# Mutating a minibinder against a Bacteroidota four-helix bundle protein

The target was a four-helix bundle protein from Bacteroidota.

Target sequence: MQNFKELHIWQESMELVKEIYIITSAYPEAEKFGLVQQMRRAAVSIPSNIAEGAGRNSLLEFKRFLTISISSSNELETQLGISEMMDFIEEDVSKELQHKINILRKRVYSFIKAIDHSTNTISKT

Starting binder sequence: NKKYINKVISEVIETLKMLYAVQNGEKKDVDIKKIFGDDDDEDLTVQDAIEILEDLLIVLLQMQ

Here is the predicted structure of the unmutated complex.
Amino acid sequence: MQNFKELHIWQESMELVKEIYIITSAYPEAEKFGLVQQMRRAAVSIPSNIAEGAGRNSLLEFKRFLTISISSSNELETQLGISEMMDFIEEDVSKELQHKINILRKRVYSFIKAIDHSTNTISKT
Amino acid sequence: NKKYINKVISEVIETLKMLYAVQNGEKKDVDIKKIFGDDDDEDLTVQDAIEILEDLLIVLLQMQ
């Protein structure tokens, strides 16, 4: 069994998915197969790629999957901005979720840096 | 291979002990940039650094 469920970045990304499903459930019916479907797909991709990378027995492979998670977070942030522009969500809700996305992305990015720092230090000795 | 993984694990554990001490009020502060190298890592809190390193430790322990 993989221990990816113990990772803070996975747990936080799972909570983000829940929040996206909640807010998109109130979107107009016309968006069901448009923005709603796209946002939910992007949100789910974040923890899915963290879990996929954690299942690799390679820090280099893990970094590759974490990069995909970061890309998905950028996509989701864009879609959240579109949601705000269309008045599908309140401005304060949008700002709060954008902040959570930025925090998560920063933690994933810092995790990649920690991998790089650790591997570079060891490979030089 | 396991030799250098264990060395990285030891370094991560020592860093976590220092961060826990800061969090518990036993030490006043720590330079987060020093922990993650010379990169521009502004805005990380002590709690952020702890969680990142705990995640790294989980991954490294799986590789033993």

The structures and binding outcomes described here were all computed, with no experimental measurement behind them.

## 1. F36V

Binder F36, in helix 2, rested against target A114. The F36V variant was predicted to bind about as well as the starting design, which was kept. Valine still reached A114, although binder L44 slipped off target K106. This small contact apparently did not require an aromatic ring.

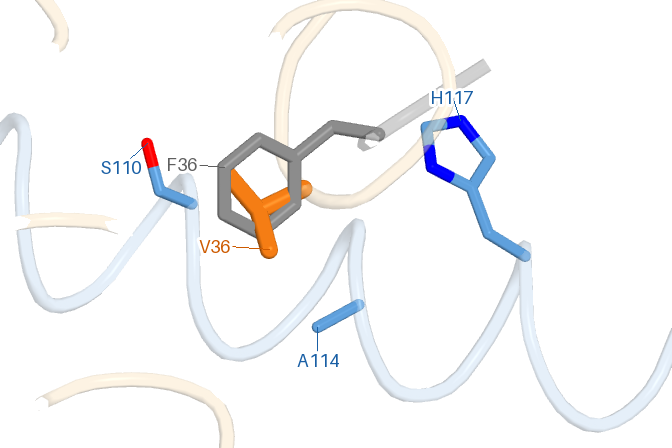
F36V with target S110, A114 and H117, showing the old side chain in gray, the new one in orange and target residues in blue. The close-ups each come from a single predicted structure, whose polar contacts are dashed; a bond that most other predictions lack is treated as absent in the text.

## 2. D41E

In the loop before helix 3, binder D41 lay against target K113 and formed a salt bridge with it. In the model, D41E looked like neither a better nor a worse binder, and it was dropped. The longer glutamate found no lasting partner, which suggested that the bridge contributed little.

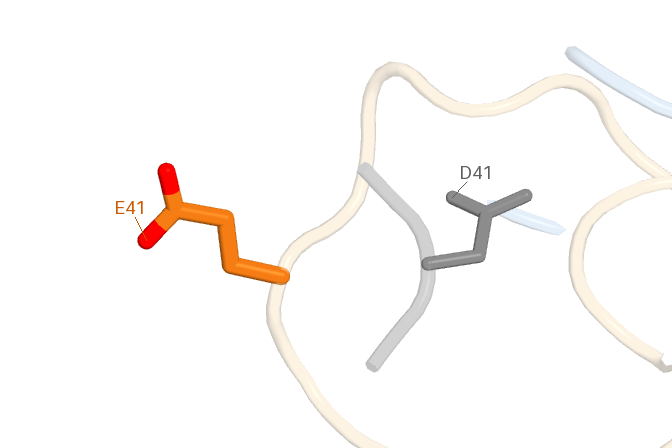
D41E, with the old binder laid onto the new pose and no target residue near enough to draw.

## 3. D48E

Binder D48, in helix 3, formed a salt bridge with target R107. The predicted outcome of D48E was no real change in binding, so aspartate stayed. Glutamate paired with target K106 instead, binder L44 lost its contact with that lysine, and the backbone of binder I35 gained a hydrogen bond to target H117. One ion pair seemed to have been traded for an equivalent one.

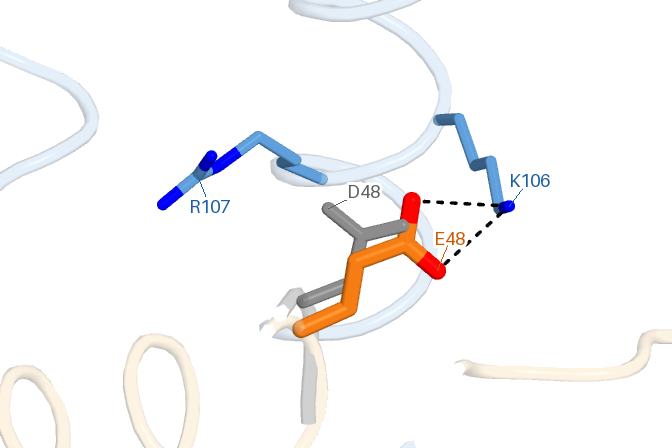
D48E with target K106 and R107.

## 4. D41T and D55R

This variant combined D41T, at the binder's salt bridge to target K113, with D55R in helix 3. Binder D55 had nestled against target L7, H8 and F111, hydrogen-bonding to the H8 side chain and the backbone of H8 and I9.

Predicted affinity fell sharply, and the variant was rejected. It could not be placed reliably on the target, so there were no new contacts to read. D55R was the likelier cause, though it was not tested alone: a carboxylate can accept hydrogen bonds from backbone amides, whereas a bulky, positive arginine side chain cannot.

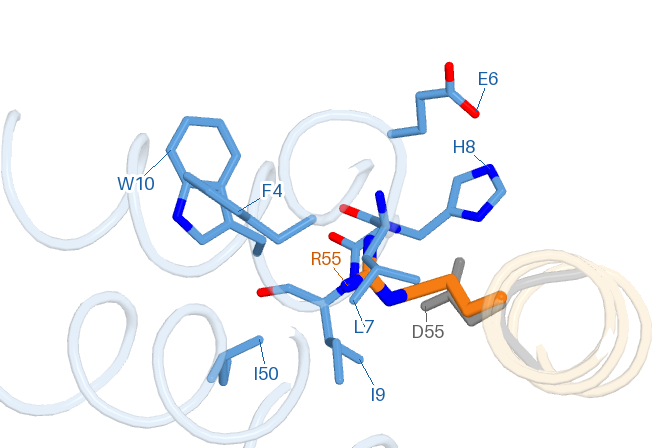
D55R, laid onto the earlier design's pose, with target L7, H8, I9 and their neighbours.

## 5. K7L and E42P

K7L changed a binder helix 1 residue that leaned on target I122, and E42P changed a loop residue that only grazed target K106. The binder bearing both was predicted to stick as well as the best design so far, and neither was kept.

Leucine held on to I122, while proline made no consistent contact. Binder E11, I35 and L56 picked up target T121, H117 and I115, respectively, but binder V8, L44 and E54 let go of target I122, K106 and H8. These shifts may have cancelled out.

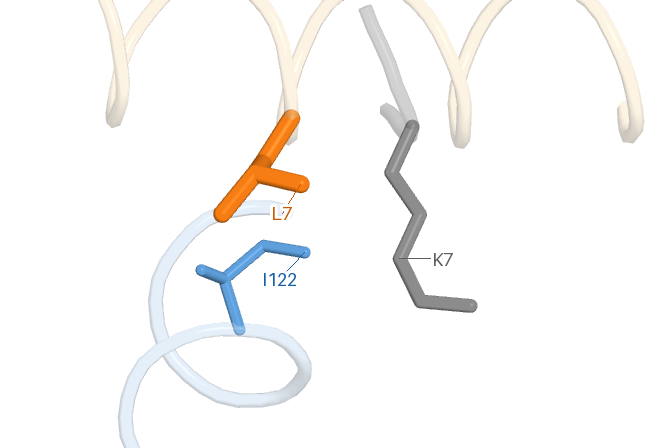
K7L with target I122.

## 6. E51D

Binder E51, in helix 3, touched target H8 and salt-bridged to R107, but also sat near the target's negatively charged E12. The prediction for E51D was no appreciable effect on binding, and glutamate remained. Aspartate added a hydrogen bond from its backbone to H8 but kept both charged neighbours, probably leaving attraction and repulsion much as before.

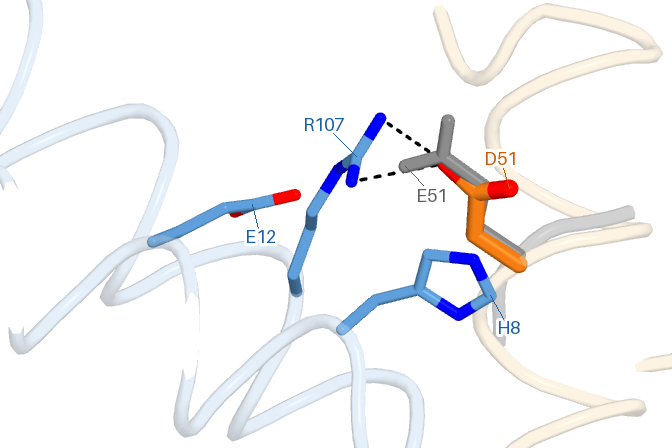
E51D with target H8, E12 and R107.

## 7. E51K

E51K reversed the charge of the same binder residue, beside target H8, E12 and R107. This variant was predicted to bind about equally well and was set aside. Lysine bridged to E12 but now faced a like charge in R107, so either sign seemed to meet one partner and one opponent. Elsewhere, binder E42 reached target K106 and binder Q62 bonded to the target M1 backbone, while target H8 lost its contact with binder E54 and its side-chain bond to binder D55.

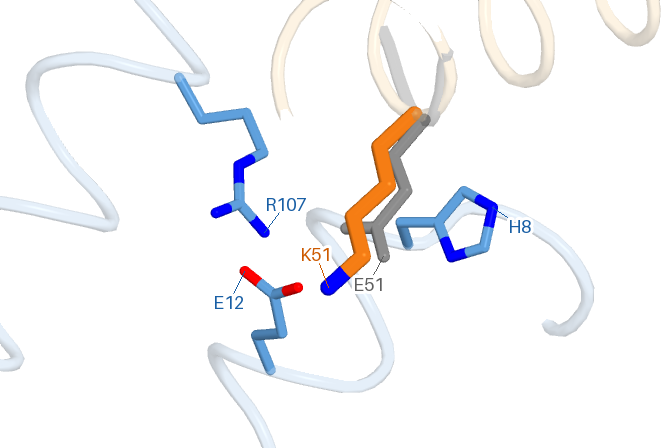
E51K with target H8, E12 and R107.

## 8. K7N

Binder K7 lay against target I122. The K7N variant looked no stronger or weaker in the model, and lysine was retained. Asparagine still touched I122, now joined by binder E11. Since lysine, leucine and asparagine all made this contact, the position appeared undemanding.

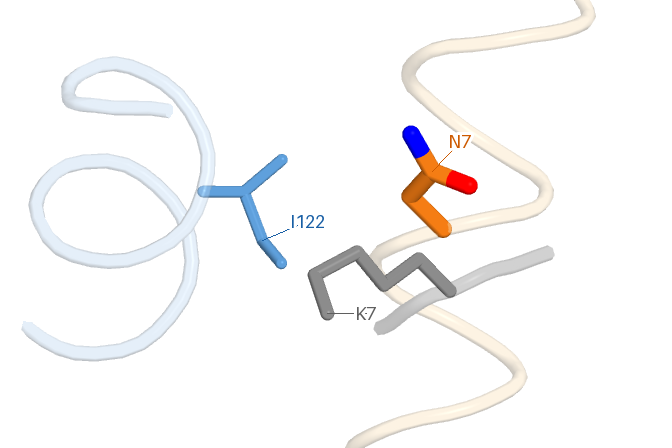
K7N with target I122.

## 9. M63Y

Near the end of helix 3, binder M63 contacted target L59. The computed outcome of M63Y was essentially unchanged binding, so it was not adopted. Tyrosine spread across target N57, S58 and L59 and hydrogen-bonded to the backbone of the latter two, while binder K7 left target I122. The new bonds may merely have replaced bonds to water.

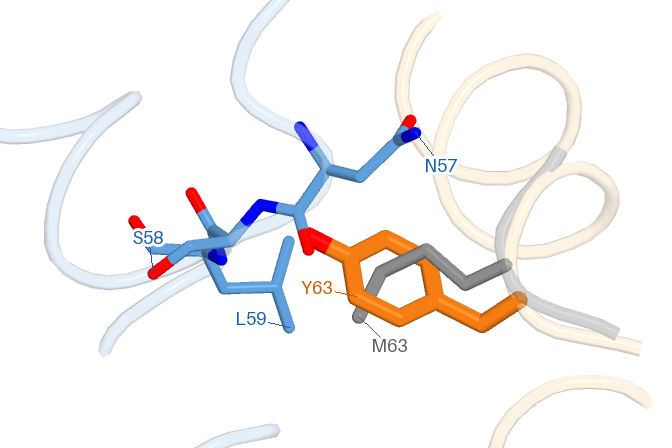
M63Y with target N57, S58 and L59.

## 10. L56Y

Binder L56, midway along helix 3, sat against target F111 and A114. With L56Y, predicted affinity rose, and this became the best design so far.

Tyrosine preserved both contacts, extended to target I115 and S118, and hydrogen-bonded to S118. Binder Y4 also gained a hydrogen bond to target T119. Tyrosine probably suited this patch because its ring could cover the nonpolar surface while its hydroxyl met the serine at the edge.

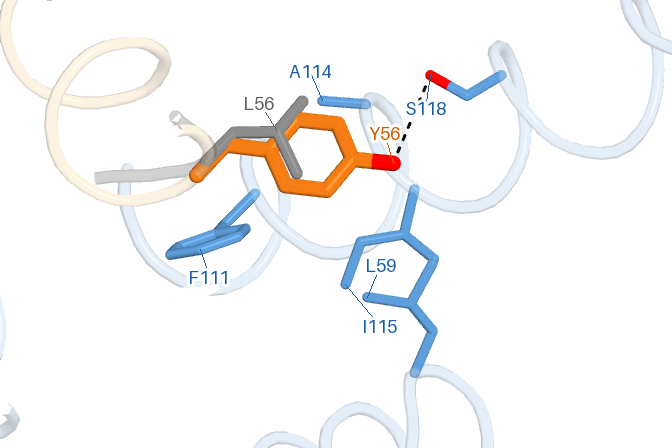
L56Y with target L59, F111, A114, I115 and S118.

## 11. Y4H

With Y56 in place, binder Y4 in helix 1 touched target I122 and hydrogen-bonded to T119. The binder bearing Y4H was expected to stick about as well as the best design so far, which stood. Histidine kept the I122 contact without the hydrogen bond, implying that the bond was worth little.

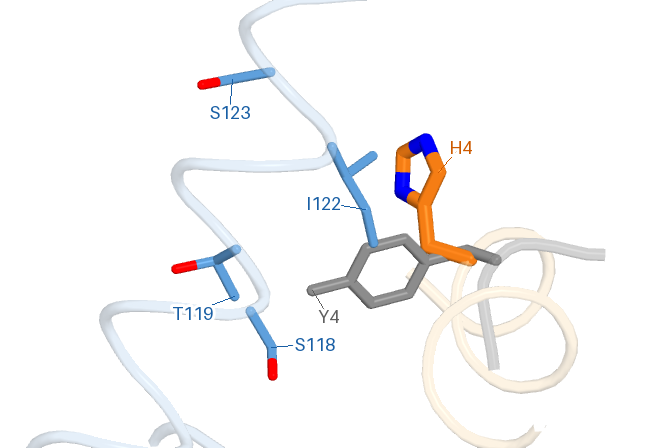
Y4H with target S118, T119, I122 and S123.

## 12. V8L

One turn further along helix 1, binder V8 contacted target S118 and I122. The V8L variant was predicted to bind better, and the mutation was carried forward with L56Y.

Leucine covered target T119 as well as both earlier partners. Binder Y4 lost its bond to T119, and binder Y56 no longer packed closely against S118. The longer aliphatic side chain likely filled space that valine had left open, outweighing those losses.

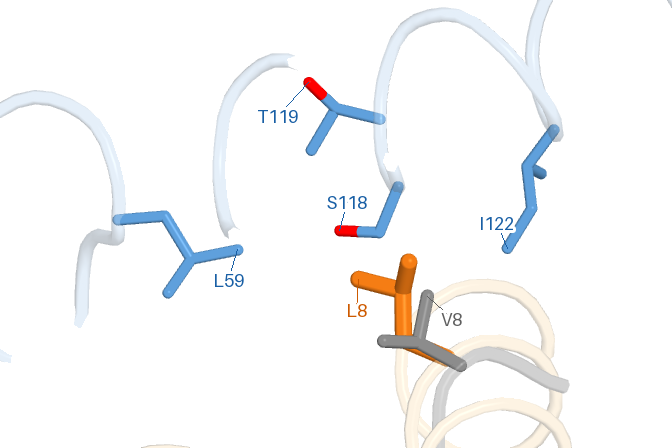
V8L with target L59, S118, T119 and I122.

## 13. K34E

Binder K34, in helix 2, hydrogen-bonded through its backbone to target H117. In the prediction, K34E looked on a par with the best design so far and was not kept. The bond survived the charge reversal, presumably because it did not involve the side chain.

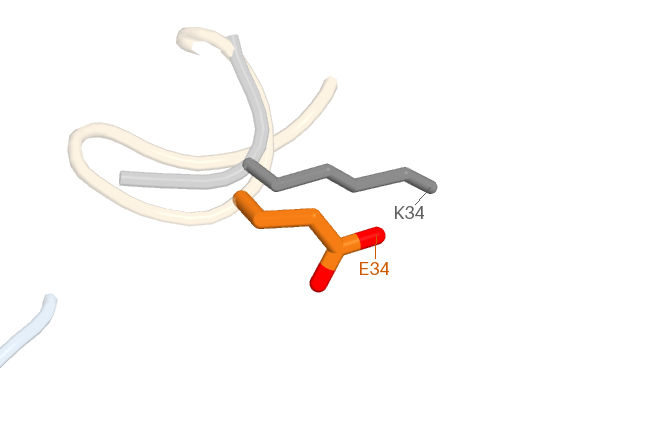
K34E, with no target residue near enough to draw.

## 14. E51D

E51D was tried again, now alongside L56Y and V8L. Binder E51 still lay between target H8, E12 and R107, and here its backbone already bonded to H8. The modelled outcome was no real change in binding, and glutamate stayed. Aspartate reproduced every interaction, suggesting that side-chain length mattered little here.

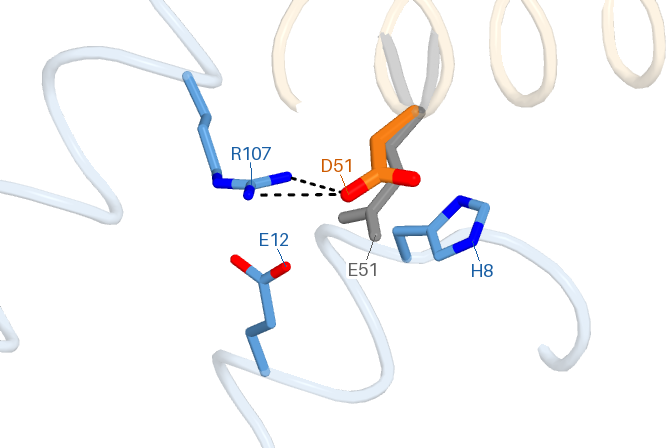
E51D with target H8, E12 and R107.

## 15. L60I

Binder L60, in helix 3, pressed against target L59. For the L60I variant, predicted affinity fell, so leucine was retained. Isoleucine still touched L59, and the contacts alone did not explain the loss. Branching next to the backbone may have fitted less snugly or been less favourable in the helix.

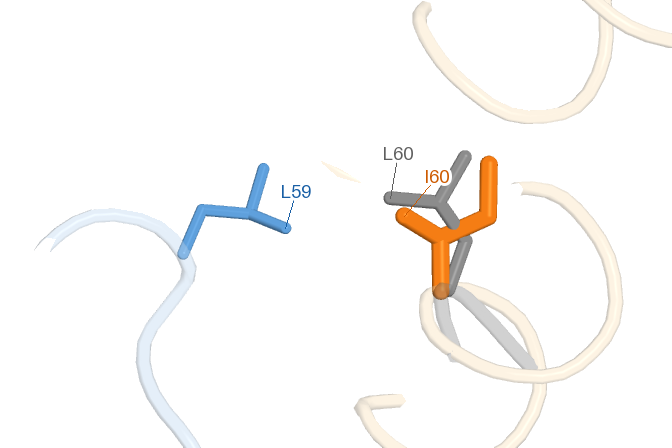
L60I with target L59.

## 16. I35T and Q62L

I35T altered a binder helix 2 residue that just brushed target H117. Q62L altered a helix 3 residue that touched target N3 and hydrogen-bonded to the target A54 backbone. The binder bearing both was predicted to stick about as well as before, and neither was adopted.

Threonine skimmed target K113, A114 and H117, leucine kept N3 but lost the hydrogen bond, and binder F36 reached target S110. The glutamine's bond seemed dispensable, unless the other changes masked its loss.

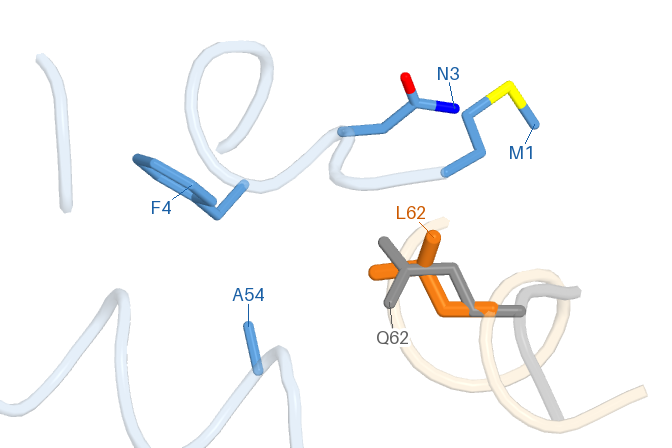
Q62L with target M1, N3, F4 and A54.

## 17. I52H

Binder I52, in helix 3, was seated on target S110 and F111. The prediction for I52H was greatly reduced binding, and the variant was discarded.

Histidine shifted onto target F111 and A114. Binder F36 moved from A114 to S110, binder K7 and L44 lost target I122 and K106, and binder E54 gained a hydrogen bond to target H8. A flat, polar ring probably fitted poorly into a site suited to an aliphatic side chain, disturbing the surrounding packing.

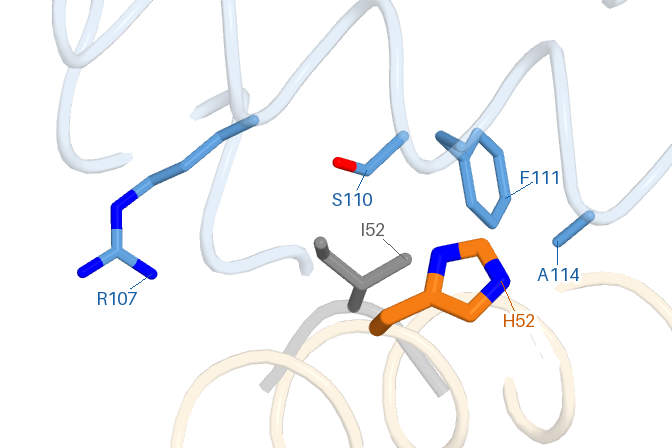
I52H with target R107, S110, F111 and A114.

## 18. Y4V and D41V

Y4V shortened the binder residue lying on target I122, while D41V replaced a loop aspartate that by now had no stable target contact. The variant was predicted to bind better, and both mutations joined the best design so far.

Binder V4 scarcely reached I122, whereas binder V41 and F36 both settled on target S110. Binder D38 gained a hydrogen bond to target Y109 and contact with target K113, and binder Q62 lost target N3. Replacing an idle charge with a small hydrophobic group may have seated the acidic loop better, but neither mutation was tested alone.

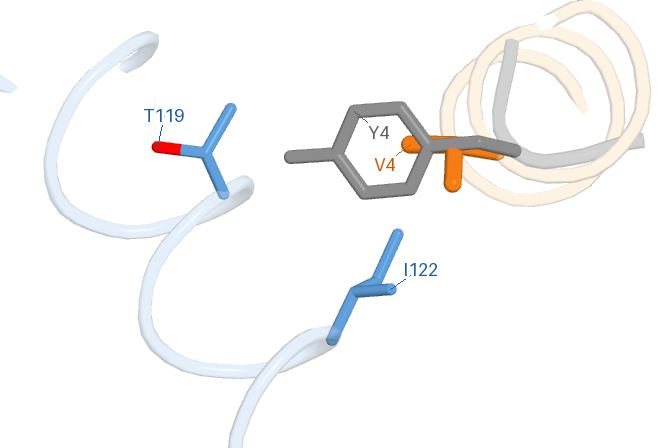
Y4V with target T119 and I122.

## 19. M63L

Binder M63 now lay across target N57, S58 and L59. The M63L variant looked neither better nor worse in the model, so methionine stayed. Leucine covered the same residues, while binder E11 and Q62 picked up target I122 and N3. Together with the tyrosine result, this suggested a site tolerant of various large side chains.

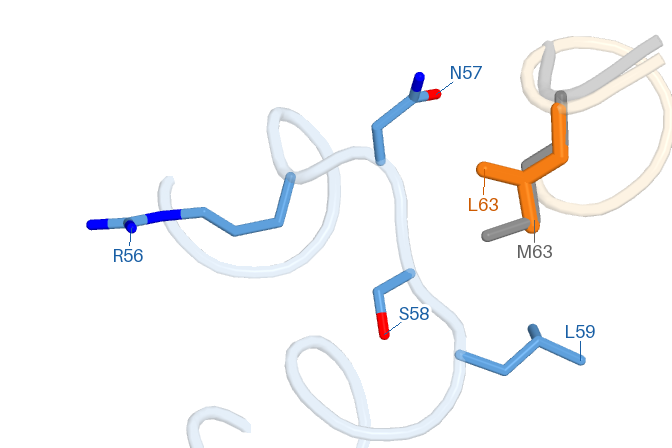
M63L with target R56, N57, S58 and L59.

## The final design and what the target wants

The best design overall carried Y4V, V8L, D41V and L56Y. It was predicted to bind far better than the start, with a confidently modelled interface.

Final binder sequence: NKKVINKLISEVIETLKMLYAVQNGEKKDVDIKKIFGDDDVEDLTVQDAIEILEDYLIVLLQMQ

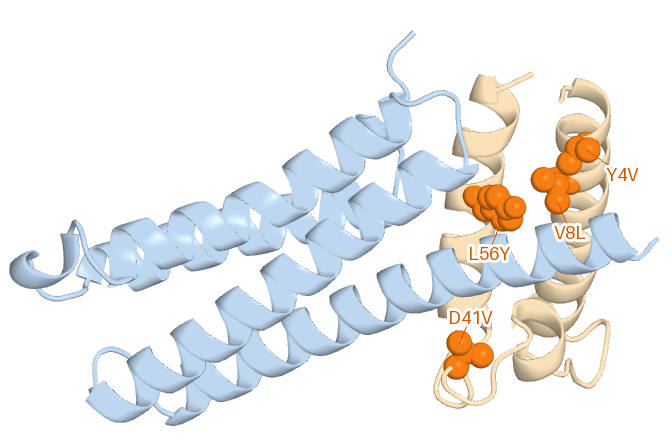
The final complex, with the target in pale blue, the binder in pale orange and side chains that differ from the start as orange spheres.

The predictions favored an interface carried by binder helix 3: aliphatic I52 on target S110 and F111, tyrosine at 56 spanning target F111 to S118, and leucine at 60 against target L59. They also appeared to favor aspartate at binder 55, bonded to the backbone of target H8 and I9. On binder helix 1, leucine at 8 was preferred to valine against target S118, T119 and I122. Valine at binder 41, on target S110, was favored in combination with valine at 4.

The predictions argued against histidine at binder 52, isoleucine at 60 and, probably, arginine at 55. They gave little reward for reshuffling charged residues at 34, 48 and 51, or for the substitutions at 7 and 63. What they mainly favored was close, largely nonpolar packing along the target's last helix.